Client: The target is a pyridoxamine 5'-phosphate oxidase family protein from Nocardioides.

Target sequence: MAARERALVELATDACWGLLQGSRVGLLAWTAPDGPTVRPVNLAVAGRTITFRTAAGSAMTQQVDDSLVALQVGATDGVERTGWSVLVRGTASVSFSSEEASPAEPWLRGARPVTVTVHAREVTGRVLVDDEGQIPHG

Starting minibinder: MTKEELKALARRIQKERKEKQVRDFREDAAENGEPEGFTPEDVELGVRMLEAFFDSALEAALARVERMQ

Co-folded model of the target and the binder:
Amino acid sequence: MAARERALVELATDACWGLLQGSRVGLLAWTAPDGPTVRPVNLAVAGRTITFRTAAGSAMTQQVDDSLVALQVGATDGVERTGWSVLVRGTASVSFSSEEASPAEPWLRGARPVTVTVHAREVTGRVLVDDEGQIPHG
Amino acid sequence: MTKEELKALARRIQKERKEKQVRDFREDAAENGEPEGFTPEDVELGVRMLEAFFDSALEAALARVERMQ
């Protein structure tokens, strides 16, 4: 077996945003009353604006509004033993659609979707490269 | 407690956490449609990301135990 040395190389900020814009799923992390919590979320990234939707009555909705969060996105290749990750640190805010105004059925309110925006304060990323500095392909 | 006993404990704890989080995520997706817009492909990608997160946390915990006195 040939031993290959691998290095983690810091990604430039524009590269981080490019990878975020190409990603559909990320892990959102926040502090819940019972400790740190992570959940996958379905991302929409337009420019430097990160959003996802979740249920209004979910624990996430109650816990992330106006709070510090982290969002991590990454991909790995087990065959080549390579990968990249991007970490966003910032705050989240929850907004409700105007179409949700005046719901007539209170038991349905918790199921309606809300939009969460992640306001990035810091974006960092790293890529694992081989001895030749090559980034893996899928 | 020996290093090997601590490593076995760390593996057990992280396995239980990983399994619970994956199970809870799959149940929310299947039963509640949460979050909105997850396709089955997105669910499986989310599971892989969760598993990688916990596997990475385990690696860090094991390395810390190995460095103990």

Consultant: All structures and binding changes here are computed predictions, unconfirmed by measurement.

Client: The first step combines F38A and G46M in the binder. What happens?

Consultant: The pair is predicted to be deleterious. The binder's loop residue Phe38 rests against target Pro40, Val41 and Asn42, while Gly46 in its second helix grazes target Val25 and Pro40. The variant cannot be placed reliably, so losing the ring and crowding the glycine's position are only possible explanations.

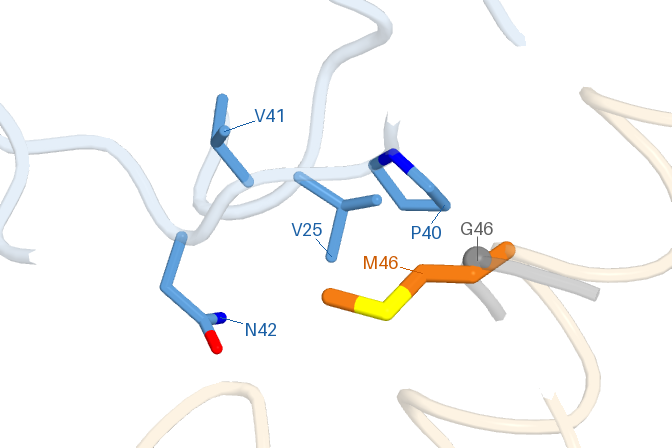
G46M near target Val25, Pro40, Val41 and Asn42, with the old side chain gray, the new one orange and target residues blue. In every panel, a dashed line is a polar contact in that particular model; some don't hold up in repeat predictions, and the text doesn't count them.

Client: What about F38L with F53V?

Consultant: The predicted effect is negative. Of the ring's target partners, Leu38 keeps only Asn42. In the binder's second helix, Phe53 covers target Leu27 and Val38, whereas valine just brushes Leu27. Both replacements stay hydrophobic but probably fill too little space.

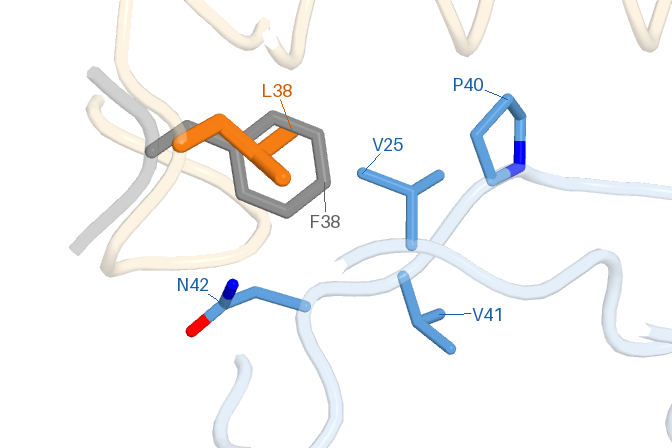
F38L beside target Val25, Pro40, Val41 and Asn42.

Client: And F38Q with D42Y?

Consultant: This design is far less likely to bind, by the model. It gives up both the loop's ring and the charge of binder Asp42, which forms a salt bridge with target Arg24 and lies against Val25. Either loss could matter, and no dependable bound structure shows what the new residues do.

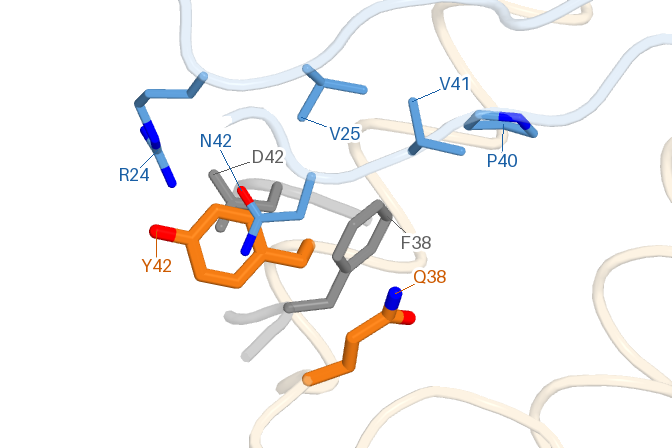
F38Q and D42Y with target Arg24, Val25 and Pro40 through Asn42.

Client: How do E36W and F38V fare?

Consultant: They are predicted to be very harmful, so the starting design remains the current lead. Glu36, ending the binder's first helix, pairs with target Arg53 and touches Pro113. Tryptophan cannot supply that charge, and valine has less reach than Phe38. That may explain the result, though the variant's placement is uncertain.

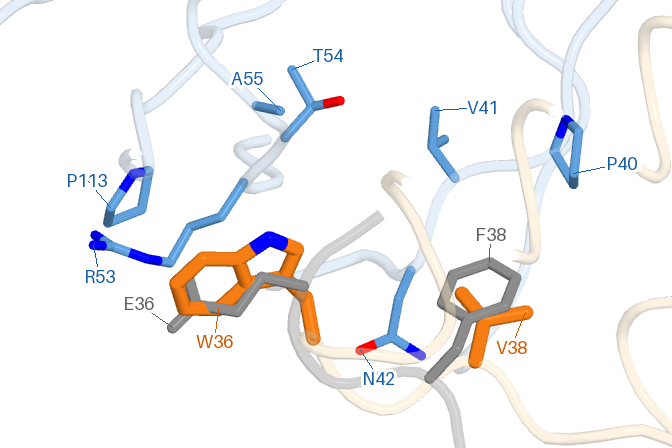
E36W and F38V amid target residues including Pro40, Asn42, Arg53 and Pro113.

Client: What do Q21F and G37D do?

Consultant: This step is predicted to be beneficial, and both replacements enter the current lead. In the binder's first helix, Gln21 hardly reaches target Val38, but phenylalanine settles against that hydrophobic side chain. In the loop, a glycine skimming target Asn42 becomes an aspartate paired with target Arg53. Meanwhile, binder Glu36 loses its bridge to that arginine, and Phe38 leaves target Pro40. The gains apparently outweigh the losses, though neither replacement can be credited alone.

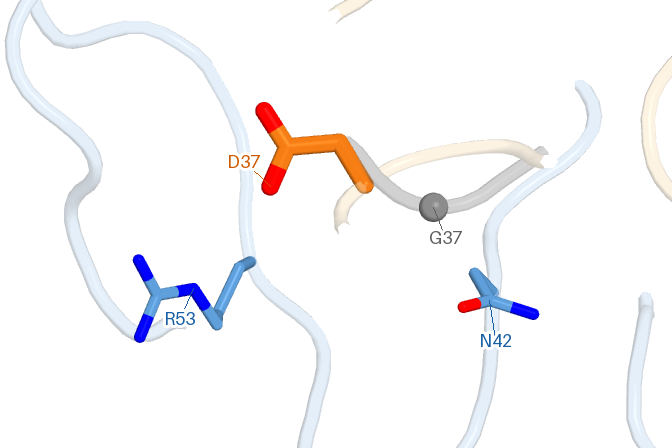
G37D beside target Asn42 and Arg53.

Client: What does E44R change?

Consultant: It is predicted to be neutral and is not kept. Neither residue at this position in the binder's second helix contacts the target consistently, which probably explains why reversing the charge matters so little.

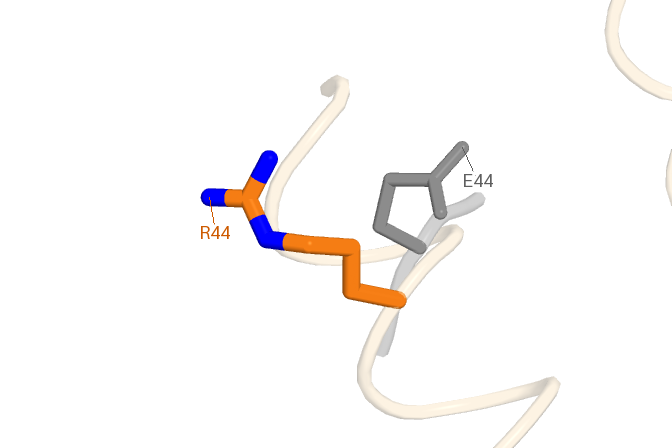
E44R, with no target residue near enough to draw.

Client: And F38M on its own?

Consultant: It is predicted to be harmless, with no clear gain, so Phe38 stays. Methionine keeps the contacts with target Val41 and Asn42 and also reaches Pro40. A long, flexible hydrophobic side chain seems able to stand in for the ring.

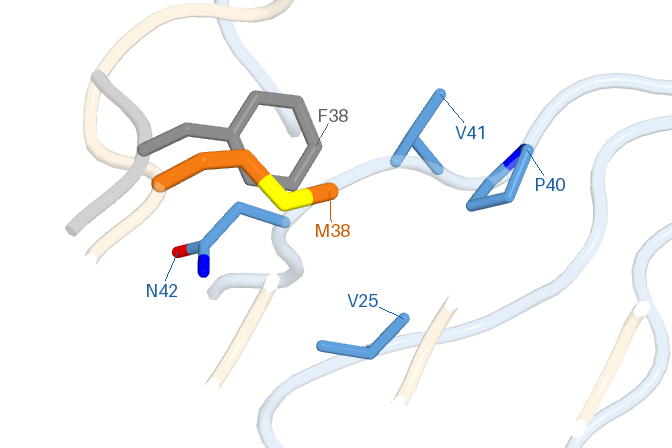
F38M with target Val25, Pro40, Val41 and Asn42.

Client: What comes of E34K with D37G?

Consultant: The predicted effect is positive, making this the current lead. Restoring binder Gly37 trades the salt bridge to target Arg53 for a backbone hydrogen bond to Asn42, and binder Phe38 gains target Val25 and Pro40. Glycine's flexibility may seat the loop better. Binder Glu34, in the first helix, contacts target Thr54 and Ala55 in the starting design but has no stable partner by this step, nor does lysine. Its charge could still contribute, so the credit is unresolved.

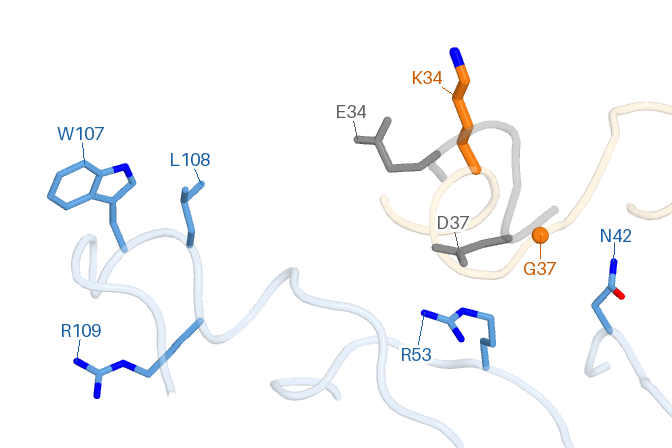
D37G and E34K with target Asn42, Arg53 and Trp107 through Arg109.

Client: How about P35L?

Consultant: It is predicted to be helpful and joins the current lead. Near the end of the binder's first helix, Pro35 only skims target Arg53, Ala111 and Pro113. Leucine nestles among target Thr54, Ala55, Ala111, Arg112 and Pro113, and makes a backbone hydrogen bond to Arg53. Binder Asp42 also gains packing against target Arg24. Leucine probably fills space that proline leaves open, while freeing the backbone from proline's ring.

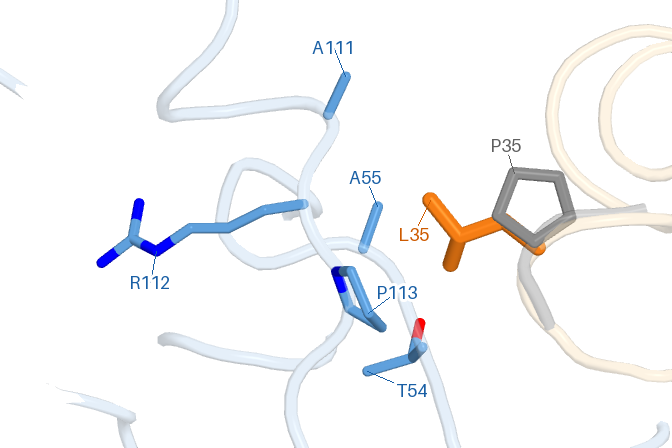
P35L among target Thr54, Ala55, Ala111, Arg112 and Pro113.

Client: What follows from L35V and E36R?

Consultant: By the model, binding becomes much less likely. Binder Val35 keeps the backbone bond but no longer reaches target Ala111 or Arg112. In the current lead, binder Glu36 pairs with target Arg39; arginine loses that bridge while still hydrogen bonding to target Thr54. Binder Phe25 and Asp28 also lose Arg39, and Phe38 loses target Val25. Both shorter reach and repulsion near the target's arginines are plausible causes.

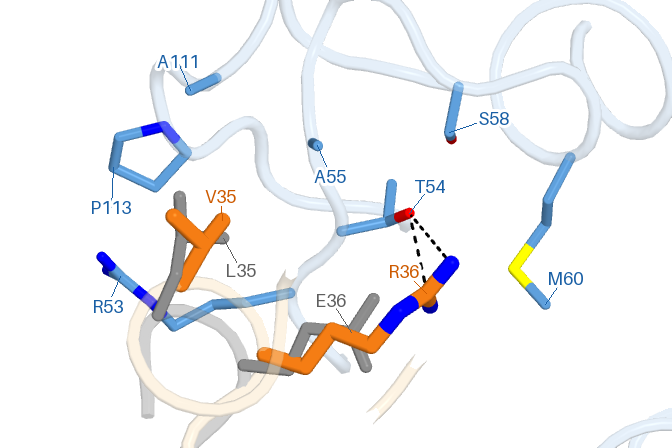
L35V and E36R near target residues including Arg53, Thr54, Ala111 and Pro113.

Client: And F25D with N32A?

Consultant: The pair is predicted to be strongly deleterious. In the binder's first helix, Phe25 lies against target Arg39 and Pro40, while Asn32 only grazes target Ala55. Aspartate might seem a match for arginine, but it cannot reproduce a ring's broad packing surface. That loss is the likelier cause, although the replacements come together and yield no trustworthy bound arrangement.

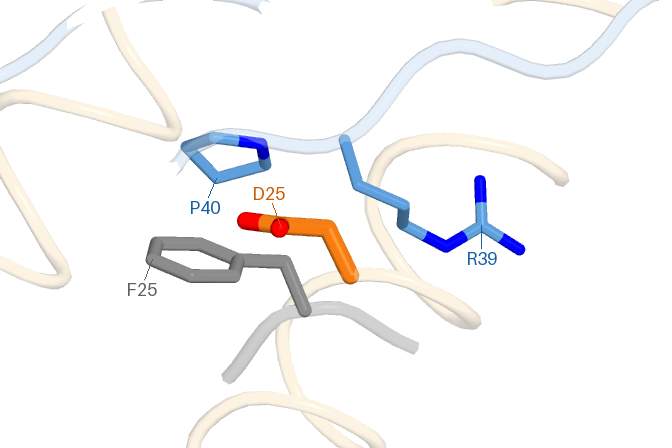
F25D beside target Arg39 and Pro40.

Client: What is the effect of A52E?

Consultant: The predicted effect is neutral, and the current lead stands. Ala52, in the binder's second helix, lightly touches target Thr76 and Val79, and glutamate finds no lasting partner. The position appears peripheral.

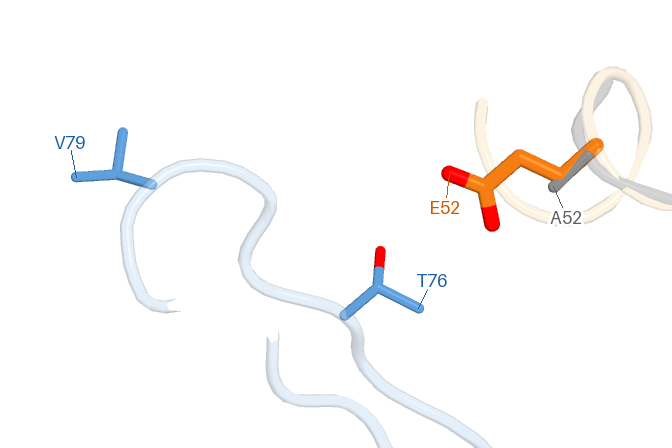
A52E near target Thr76 and Val79.

Client: How does the step with F21L and L45E turn out?

Consultant: It is predicted to be harmless but is not carried forward. Binder Leu21 merely brushes target Thr37 and Val38, while Glu45 in the second helix still leans on target Val25, perhaps through its methylene groups. Binder Leu50 gains target Val38 as Leu35 loses target Arg112, so these small shifts may cancel.

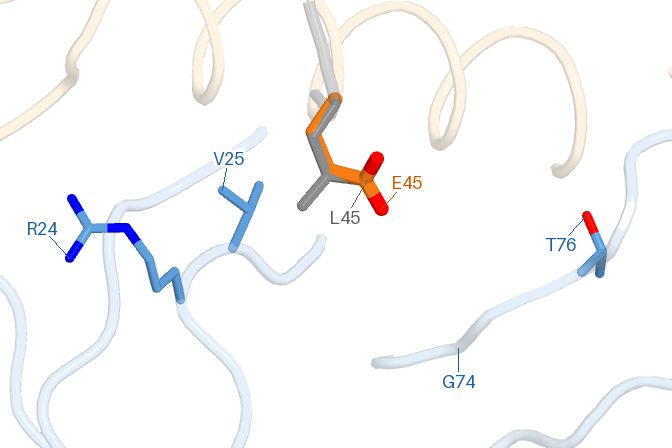
L45E with target Arg24, Val25, Gly74 and Thr76.

Client: What about E36Q?

Consultant: That replacement is predicted to be harmful. Glutamine is about the size of glutamate but uncharged. It loses the salt bridge to target Arg39 and the hydrogen bond to Thr54, leaving only glancing contacts. Packing also lapses between binder Phe25 and target Arg39, and between binder Asp42 and target Arg24. This single change suggests that the negative charge matters.

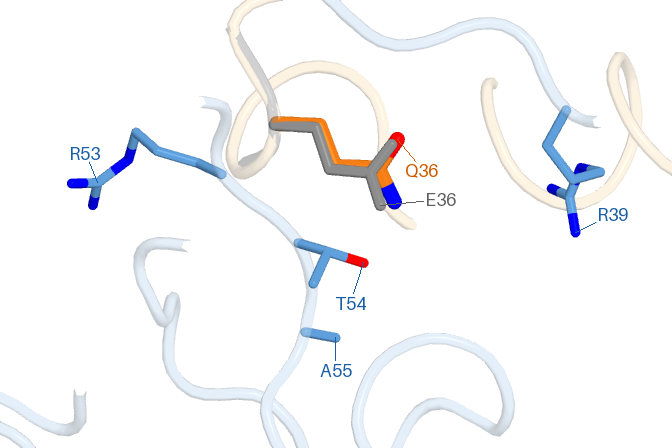
E36Q beside target Arg39, Arg53, Thr54 and Ala55.

Client: And E36H with R48D?

Consultant: The predicted effect is strongly negative. Binder His36 lies against target Arg53, Thr54, Ala55 and Pro113 and hydrogen bonds to the backbone of Ala111. Yet the Arg39 bridge is gone, and binder Phe25 and Asp42 lose the same packing as with glutamine. New contacts apparently do not make up for the acid. Position 48, in the binder's second helix, has no persistent target contact before or after, but its charge reversal may add to the cost.

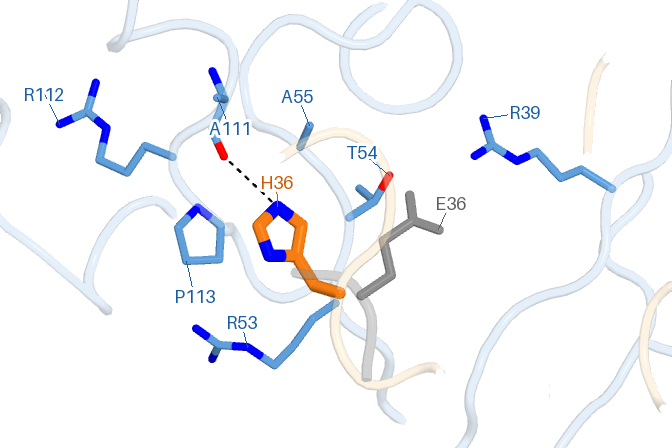
E36H among target residues including Arg39, Arg53, Thr54 and Ala111.

Client: What does L45N do?

Consultant: It is predicted to be neutral, so Leu45 stays. The smaller, polar asparagine lets go of target Val25, and binder Met49 loses target Leu27. The contacts do not explain why this costs so little.

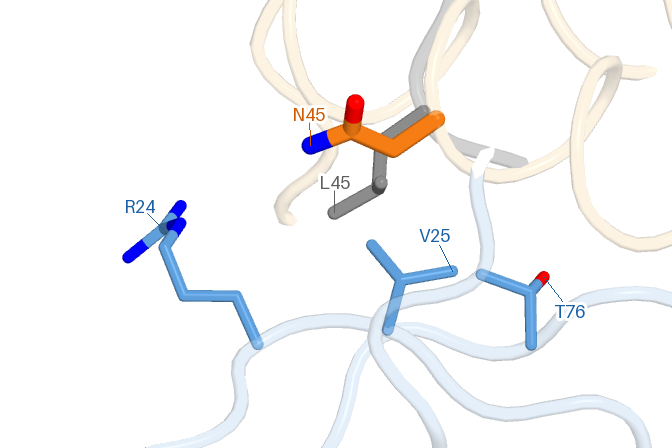
L45N near target Arg24, Val25 and Thr76.

Client: Which design comes out best overall?

Consultant: The current lead, carrying Q21F, E34K and P35L. By the model, it is far more likely to bind than the start, and its interface is predicted with confidence.

Final sequence: MTKEELKALARRIQKERKEKFVRDFREDAAENGKLEGFTPEDVELGVRMLEAFFDSALEAALARVERMQ

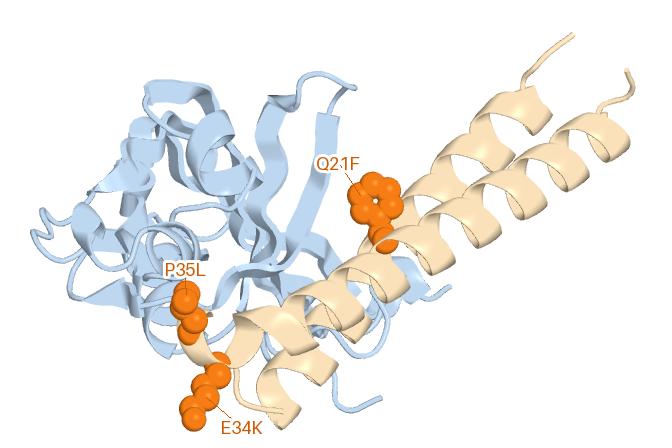
The final complex, with the target pale blue, the binder pale orange and side chains that differ from the start as orange spheres.

Client: So what does this target want from a binder?

Consultant: The predictions favor large hydrophobic side chains across the target's strands. Binder Phe21, Met49, Leu50 and Phe53 together cover target Val25 through Leu27, Val38 and Pro40, while binder Phe25 lies over target Arg39 and Pro40. Binder position 38 suits phenylalanine or methionine. At position 35, leucine is favored over proline, probably because it fits between target Thr54 and Ala55 on one side and Ala111 through Pro113 on the other.

They also favor acids facing the target's arginines: binder Asp28 and Glu36 at Arg39, and Asp42 at Arg24, with the clearest evidence for Glu36. Binder positions 44, 45 and 52 tolerate the polar replacements tried. The predictions argue against removing the charge at 36 and, with less certainty because those replacements come in pairs, against smaller or polar residues at 25 and 38, or valine at 35 and 53.